Mutating a minibinder against Exonuclease V

The target is Exonuclease V from Salmoninae: MQNTEVTTGASIHLARELEVKPNVVTVAAVTREDREALKLINMLQMVPALETGQLVREFPVFGVLEGMFFMGVVDELYRSDSGELVLSELKTRSHNSLPRPAQTKGHALQVGMYKLLFDSMVKGSVKRDHLLHNLQLDPNRVLGSDLQTHTQSLGLQAVTFRELLDHLLVVLTCSNLHAIDKLRLEYSHQSSGKLIGTREVAFEEAQLRTNIRGYLAYWRGERVPQGVEVEEAWKCRMCPYEETCDWRRDRSQRLMMVNKRAKLECPKSDDPEPNGSNLNGSNLGVEYR

The starting minibinder is: GRFYFYVSKSELEVIREQQEIARRFGIDVLALRILADPRSEFARIEINFDGSPFGSDGDLFTF

A model of the two together, with the target as the first chain:
């Protein structure tokens, strides 16, 4: 059993977060509630900072998207000179060049999902039970004494995790923060630290939610692969077990049946794949050549 | 920035199968990192938005 790693890891994590402060801190055993409480306390300081026009970094976001609870950490939030609320994601690259379009599609999905989460938090769509249930937190857990001292220094009388969480949720909905106005990707060259370039990302909510549903369906085994995914399956022709690979054949047949029914949710591809026929034997080339 | 979600242990088995399919056949879906704690009823799944988990230069063509 690896009980030493679990206990030591939790204690080291809290100690590192407290060590940023100049004071000597006595570290006790850390509960899951105390770890999450530290995040909530940091947000309570970031919200007013952002309201007054300061740049905040490492802003936690969370909520339910398409029936799944997500969590994330936004690299940067700030207001533009015109007062727009800007979400910026920093990406570093080993090459001093902008990424290829395929890589930017994933980055655009990431910042779009951050916006969905942030917007739900400031609208009041995120509820206490979303966090408590999905993280298995005890709302009645008494916060560690160091955390209570810190909340008291902020003017809070929060003793339990629920009290802190409820206060944060009220602060988010009662703030002057609104939905994110702009989404940015900032690309920097890793070795030089110099800016390669920035890209502004359009927010297309309906398409974004369709994409999220598609990824969730795939990971749950409910969606067939589409387009390039089916084309790459022909590479199994070089596998010495291709003719006896019942698993792949059964999957292809099932995927073709599911994809026919799911077409109403996704745009149809008009262009066949340029590299020729699919030799999987299931007529996959009808849709994804 | 980090991005993740939680699934039950039963859902985790399906995700592992789908991730192995994507790895084996080079299917271009978002890469996942599974963080399982044996003492928890849920597993944490981190999403990598930076590219395919099995790019063409890293494809395995022999088994």
């Amino acid at each position: 059993m690896q009980n030493t790693e679990v206990t030591t890891g939790a204690s080291i994590h809290l100690a590192r977060e407290l060590e940023v402060k100049p004071n000597v801190v006595t570290v006790a055993a850390v509960t899951r509630e105390d770890r999450e409480a530290l995040k909530l306390i940091n947000m309570l300081q970031m919200v007013p900072a952002l309201e007054t026009g300061q740049l905040v970094r490492e802003f936690p976001v969370f909520g339910v998207l398409e029936g799944m609870f997500f969590m994330g950490v936004v690299d940067e939030l700030y207001r533009s000179d015109s007062g727009e609320l800007v979400l910026s994601e920093l990406k570093t690259r080993s090459h001093n060049s902008l990424p290829r379009p395929a890589q930017t599609k994933g980055h655009a999905l990431q910042v779009g999902m951050y916006k969905l989460l942030f917007d739900s938090m400031v609208k009041g769509s995120v509820k206490r039970d979303h966090l408590l249930h999905n993280l298995q937190l005890d709302p009645n857990r008494v916060l560690g004494s160091d955390l209570q001292t810190h909340t008291q220094s902020l003017g809070l009388q929060a003793v339990t995790f629920r009290e802190l969480l409820d206060h944060l949720l009220v602060v988010l909905t009662c703030s002057n923060l609104h939905a994110i106005d702009k989404l940015r990707l900032e690309y920097s060259h890793q070795s030089s630290g110099k800016l390669i370039g920035t890209r502004e990302v359009a927010f297309e909510e309906a398409q974004l939610r369709t994409n999220i549903r598609g990824y969730l369906a795939y990971w749950r085994g409910e969606r067939v692969p589409q387009g390039v995914e089916v084309e790459e399956a022909w590479k199994c022709r070089m596998c010495p077990y291709e003719e006896t690979c019942d698993w792949r054949r059964d999957r292809s047949q099932r995927l073709m049946m599911v994809n026919k029914r799911a077409k109403l949710e996704c745009p149809k591809s008009d262009d066949p794949e340029p590299n020729g026929s699919n030799l999987n034997g299931s007529n996959l080339g009808v849709e994804y050549r | 920035g980090r991005f993740y979600f939680y699934v039950s242990k039963s859902e985790l088995e399906v995700i592992r199968e789908q991730q192995e399919i994507a790895r084996r056949f080079g299917i271009d879906v978002l890469a996942l990192r599974i963080l399982a704690d044996p003492r928890s009823e849920f597993a944490r799944i981190e999403i990598n938005f930076d590219g395919s988990p099995f790019g063409s230069d890293g494809d395995l063509f022999t088994f």

All structures and binding changes here are computed rather than measured, and reflect how a structure prediction model judges each mutant's interface.

What do R2I and F49Y do to the starting design, the first baseline, where Arg2 makes backbone hydrogen bonds to target Val73 and Tyr114, and Phe49 lies against target Gly106, Leu109, Gln110 and Met113? The mutant is expected to be a weaker binder and is dropped. Ile2 loses the Val73 bond, and Tyr49 leaves Leu109 and Met113. Poorer strand pairing or reduced hydrophobic contact could be responsible.

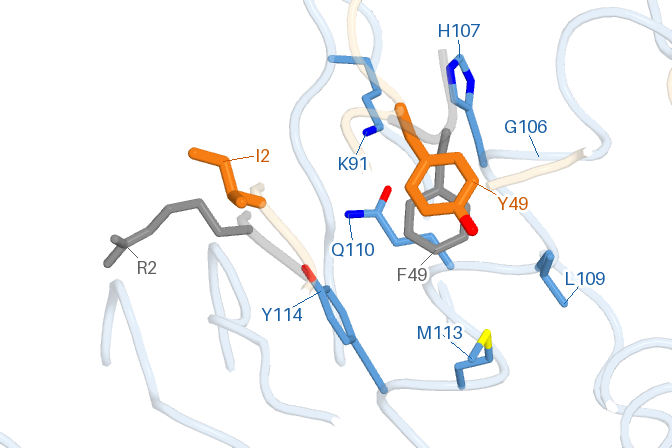
R2I and F49Y near target Leu109, Met113 and Tyr114, with old side chains gray, new ones orange and target residues blue. Each close-up shows one of several predicted models, with close polar atoms joined by dashes; the description keeps to bonds found in a majority of the models.

Binder Phe3 nestles among target Phe70, Met113, Tyr114 and Leu117, while Ile47 touches target Trp219. How do F3M and I47Y fare? A far weaker binder is expected, so the baseline stands. Met3 keeps the same partners, but Tyr47 trades Trp219 for Phe70. Its larger, more polar side chain may fit poorly, though neither mutation is tested alone.

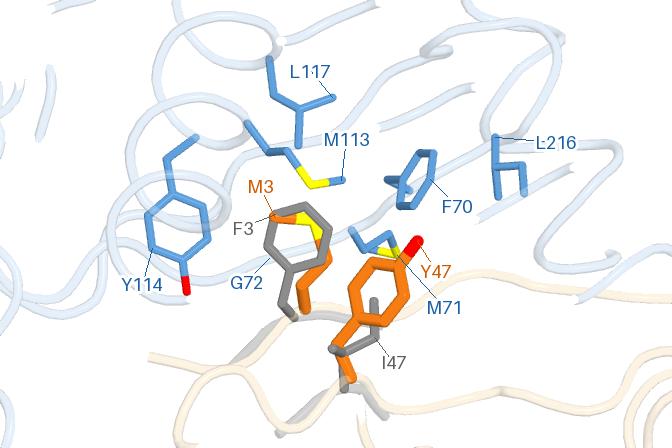
F3M and I47Y near target Phe70, Met113 and Leu117.

What about I27L, in a binder loop touching target Pro225? Expected binding is about the same, and the baseline stays. Leu27 keeps Pro225 and adds target Tyr218, while the binder's helix loses target Trp247, so gains and losses may cancel.

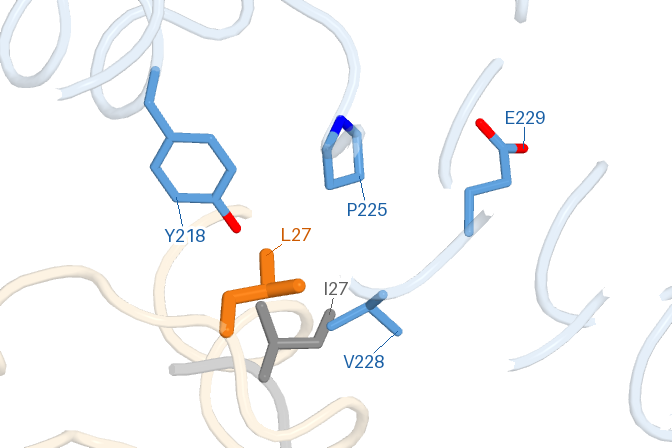
I27L beside target Tyr218 and Pro225.

Binder Phe25, on the helix, rests against target Cys236 and Trp247, while binder Phe61 has no lasting contact. What follows from F25M and F61L? The mutant is expected to bind much like the baseline and is set aside. Met25 only grazes target Ala233 and Leu61 stays free, suggesting that the ring's contacts are dispensable.

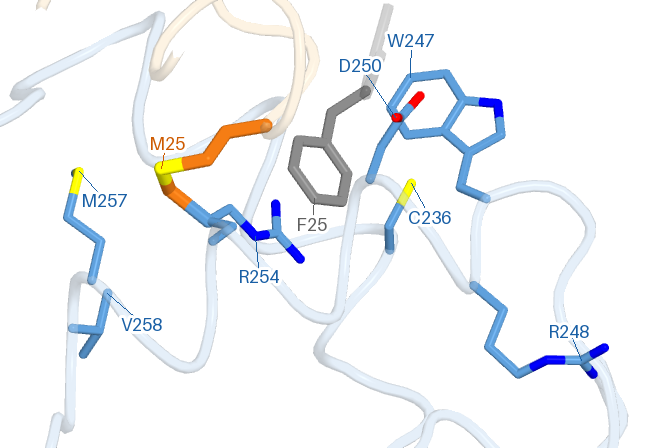
F25M with target Cys236 and Trp247.

What does L30P do to a loop leucine that contacts target Leu109, Tyr215 and Trp219? This mutant is expected to be a stronger binder and becomes the baseline. Pro30 retains only Tyr215, but binder Val29 now reaches that ring too, and binder Asp28 gains a salt bridge to target Lys105. Proline restricts the backbone and may hold the loop in a shape that serves its neighbours.

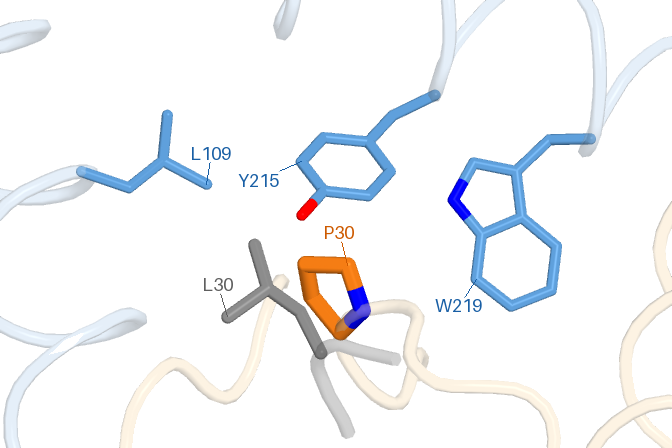
L30P with target Leu109, Tyr215 and Trp219.

In this baseline, binder Ile21 only brushes target Tyr218 and Leu255. Does I21Y change matters? Predicted binding is essentially level, so isoleucine stays. The binder sits differently, yet Tyr21 merely skims target Tyr218 and Pro225, apparently finding no pocket for its ring.

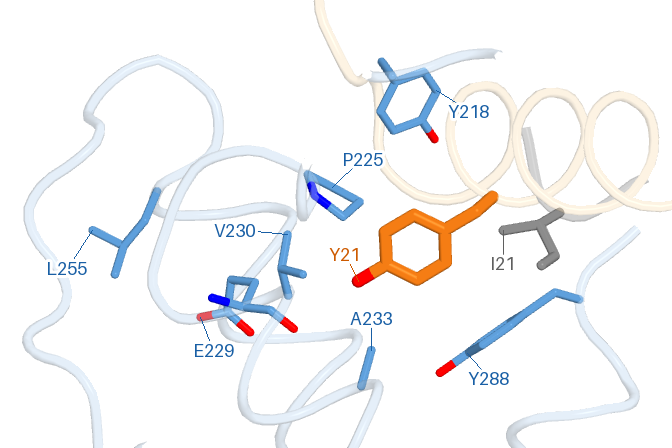
I21Y near target Tyr218, Pro225 and Leu255.

Binder Tyr4 pairs its backbone with target Met71 and lies against it, while Leu32 touches target Trp219. What is the effect of Y4R and L32K? The result is expected to be a far weaker binder and is discarded. It cannot be placed reliably on the target, so its contacts are unknown. Putting positive charges against hydrophobic side chains is a plausible cause, at either position.

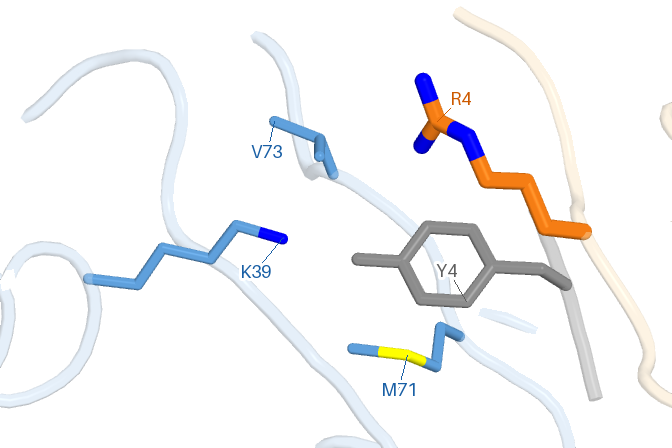
Y4R near target Met71 and Val73.

Binder Arg39 has a backbone hydrogen bond to target Arg32, and Asp59 forms a salt bridge with target Arg93 and a hydrogen bond to target Ser94. How do R39K and D59E compare? Expected binding hardly moves, and neither is kept. Lys39 just brushes Arg32, and Glu59 has no stable partner, so these polar loop contacts probably contribute little.

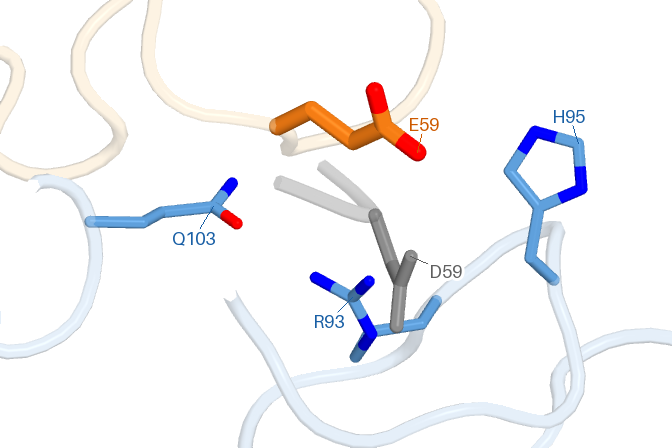
D59E near target Arg93, with the old binder laid onto the new pose.

Binder Gln18 hydrogen bonds to target Tyr218 through both backbone and side chain, and also contacts target Trp219 and Gly221. What happens when Q18A is combined with Y4F, opposite target Met71? A stronger binder is expected, and both mutations enter the baseline. Phe4 keeps only the backbone pairing, while Ala18 keeps its backbone bond and touches Tyr218 and Trp219. No added contact explains the gain, though a small, helix-favoring alanine might seat the helix more comfortably.

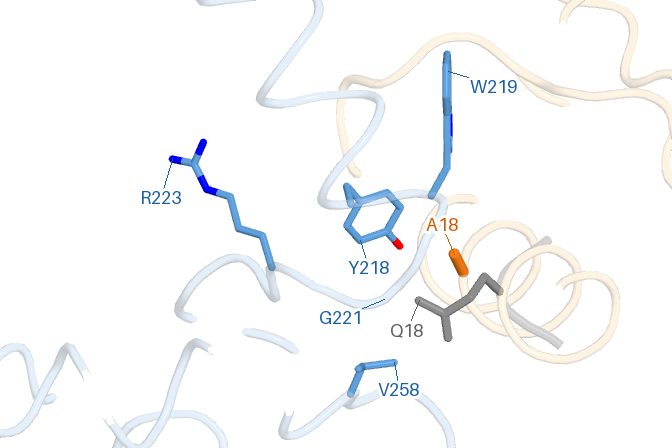
Q18A beside target Tyr218, Trp219 and Gly221.

Binder Phe5 sits among target Met68, Phe70 and Trp219, and Asp28 pairs with target Lys105. What do F5D and D28L bring? This pair is expected to make a far weaker binder and is rejected. No trustworthy bound arrangement emerges. Burying a carboxylate in a hydrophobic patch is probably costly, and removing the salt bridge may contribute.

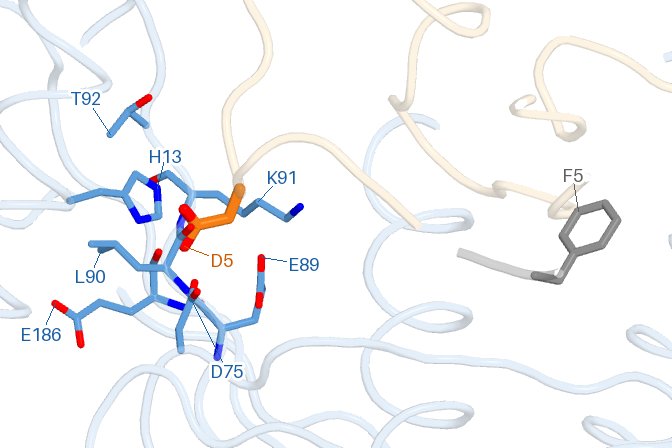
F5D with target Asp75, Glu89 and Lys91, the mutant laid onto the earlier design's pose.

What if F4Y restores the tyrosine paired with target Met71, while I27L alters the residue now touching target Tyr218 and Pro225? Binding is expected to be comparable, so the baseline holds. Tyr4 regains packing against Met71, and Leu27 keeps both partners. Since I27L was also neutral alone, either ring seems acceptable at position 4, pointing indirectly to Q18A for the earlier gain.

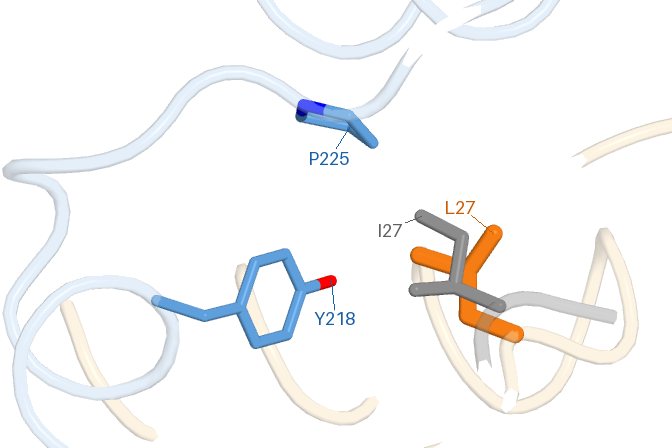
I27L beside target Tyr218 and Pro225, with the old binder laid onto the new pose.

Binder Phe3 still contacts target Phe70, Met113, Tyr114 and Leu117, whereas binder Leu35 has no regular target partner. How does F3M fare with L35Y? The mutant is expected to be a stronger binder and is the new baseline. Met3 occupies the same pocket and Tyr35 stays off the target. As the pose adjusts, binder Tyr6 reaches target Asn134 and binder Phe63 reaches target Pro225. Neither mutation can be credited alone, but methionine's acceptance here casts suspicion on I47Y in the earlier pairing.

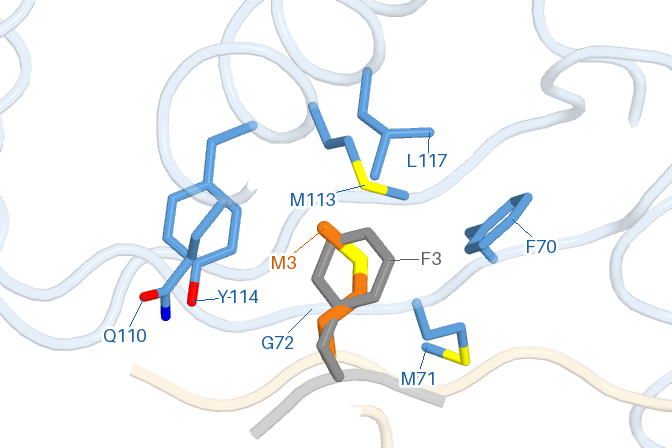
F3M among target Phe70, Met113, Tyr114 and Leu117.

On the binder's helix, Glu20 has no persistent contact, and Phe25 now lies on target Glu229, Val230 and Ala233. What comes of E20R and F25Y? Neither a stronger nor a weaker binder is expected, and the baseline remains. Arg20 stays unengaged, Tyr25 grazes target Val230, Ala233 and Leu255, and binder Phe63 loses its packing. These contacts appear to matter little.

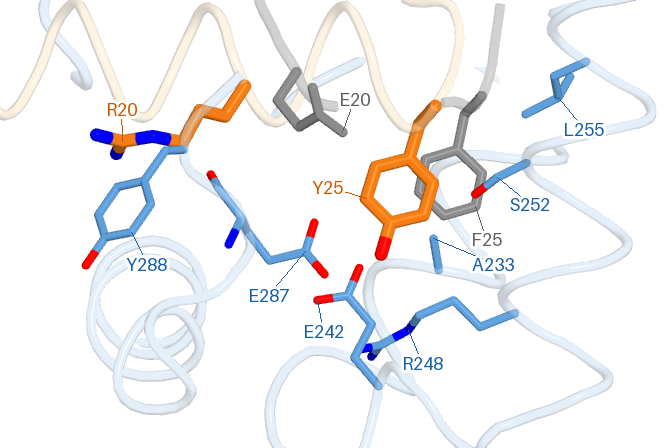
E20R and F25Y with target Ala233, Glu242 and Leu255.

Binder Ala22 touches target Tyr218 and makes a backbone hydrogen bond to it. What if A22S accompanies that same F25Y mutation? Predicted binding is again similar, and neither is adopted. Ser22 preserves alanine's contacts, while Tyr25 has no consistent partner, further suggesting that position 25 is peripheral.

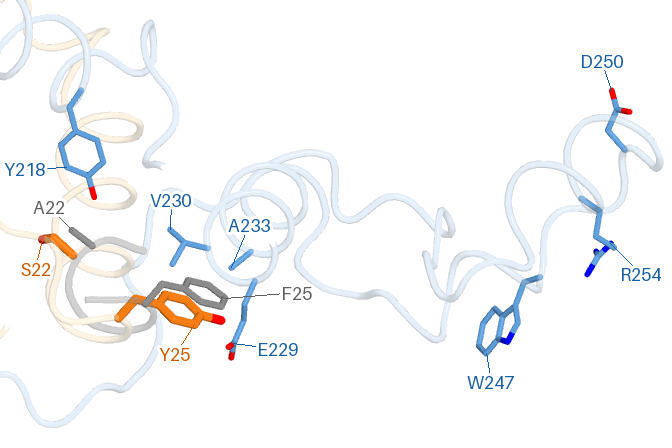
A22S and F25Y near target Tyr218, Glu229 and Ala233.

How does A22S, beside target Tyr218, do with S52K, at a loop serine lacking any regular target contact? The mutant is expected to bind about equally well, leaving the baseline in place. Ser22 now hydrogen bonds to Tyr218 through its side chain, perhaps replacing alanine's contacts, and Lys52 finds no partner.

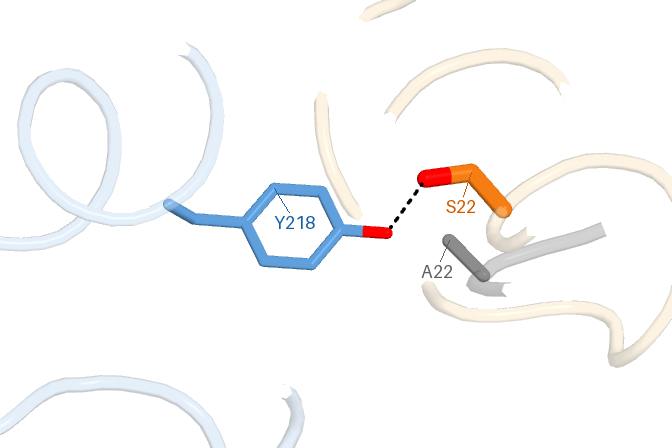
A22S beside target Tyr218.

Binder Leu32 leans on target Trp219, and Arg39 now lightly touches target Gln136. What do L32H and R39N do? A far weaker binder is expected, and both are dropped. His32 still meets Trp219, and Asn39 makes a backbone hydrogen bond to target Arg32, but the binder's helix loses contacts with target Arg220 and the bond from Ala18 to target Tyr218. A polar residue at 32 may unsettle this region, consistent with the L32K mutant, though neither substitution is isolated.

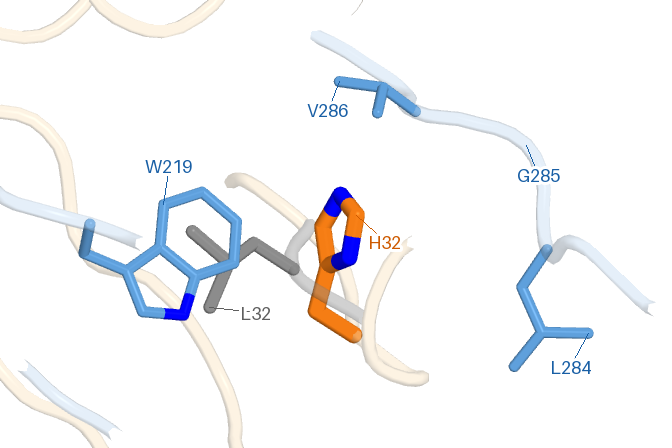
L32H beside target Trp219, with the old binder laid onto the new pose.

The best design carries F3M, Y4F, Q18A, L30P and L35Y, and is expected to be a far stronger binder than the start: GRMFFYVSKSELEVIREAQEIARRFGIDVPALRIYADPRSEFARIEINFDGSPFGSDGDLFTF

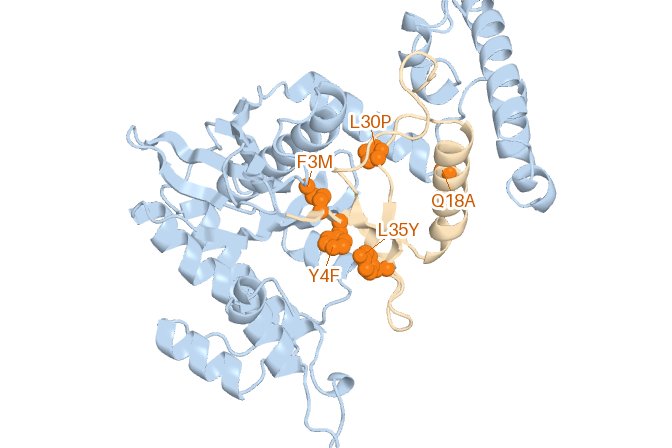
The final complex, with the target pale blue, the binder pale orange and side chains that differ from the start as orange spheres.

The predictions favor a binder whose first strand pairs with target Phe69, Met71 and Val73. Along it, they favor a hydrophobic residue such as methionine at 3 for the pocket around target Met113, either phenylalanine or tyrosine at 4, and phenylalanine at 5. Binder Phe5, Leu32 and Ile47 gather around target Trp219, while binder Phe49 covers target Leu109 and Met113. Small residues suit helix positions 18 and 22 against target Tyr218, and proline suits loop position 30 by target Tyr215, the only gain traced to a single mutation.

Binder positions 21, 25, 27 and 59 tolerate the substitutions tried without predicted benefit. What the predictions disfavor is added charge or polarity at the hydrophobic centre: every mutant expected to bind more weakly introduces it at position 5, 32, 47 or 49, although always alongside another mutation.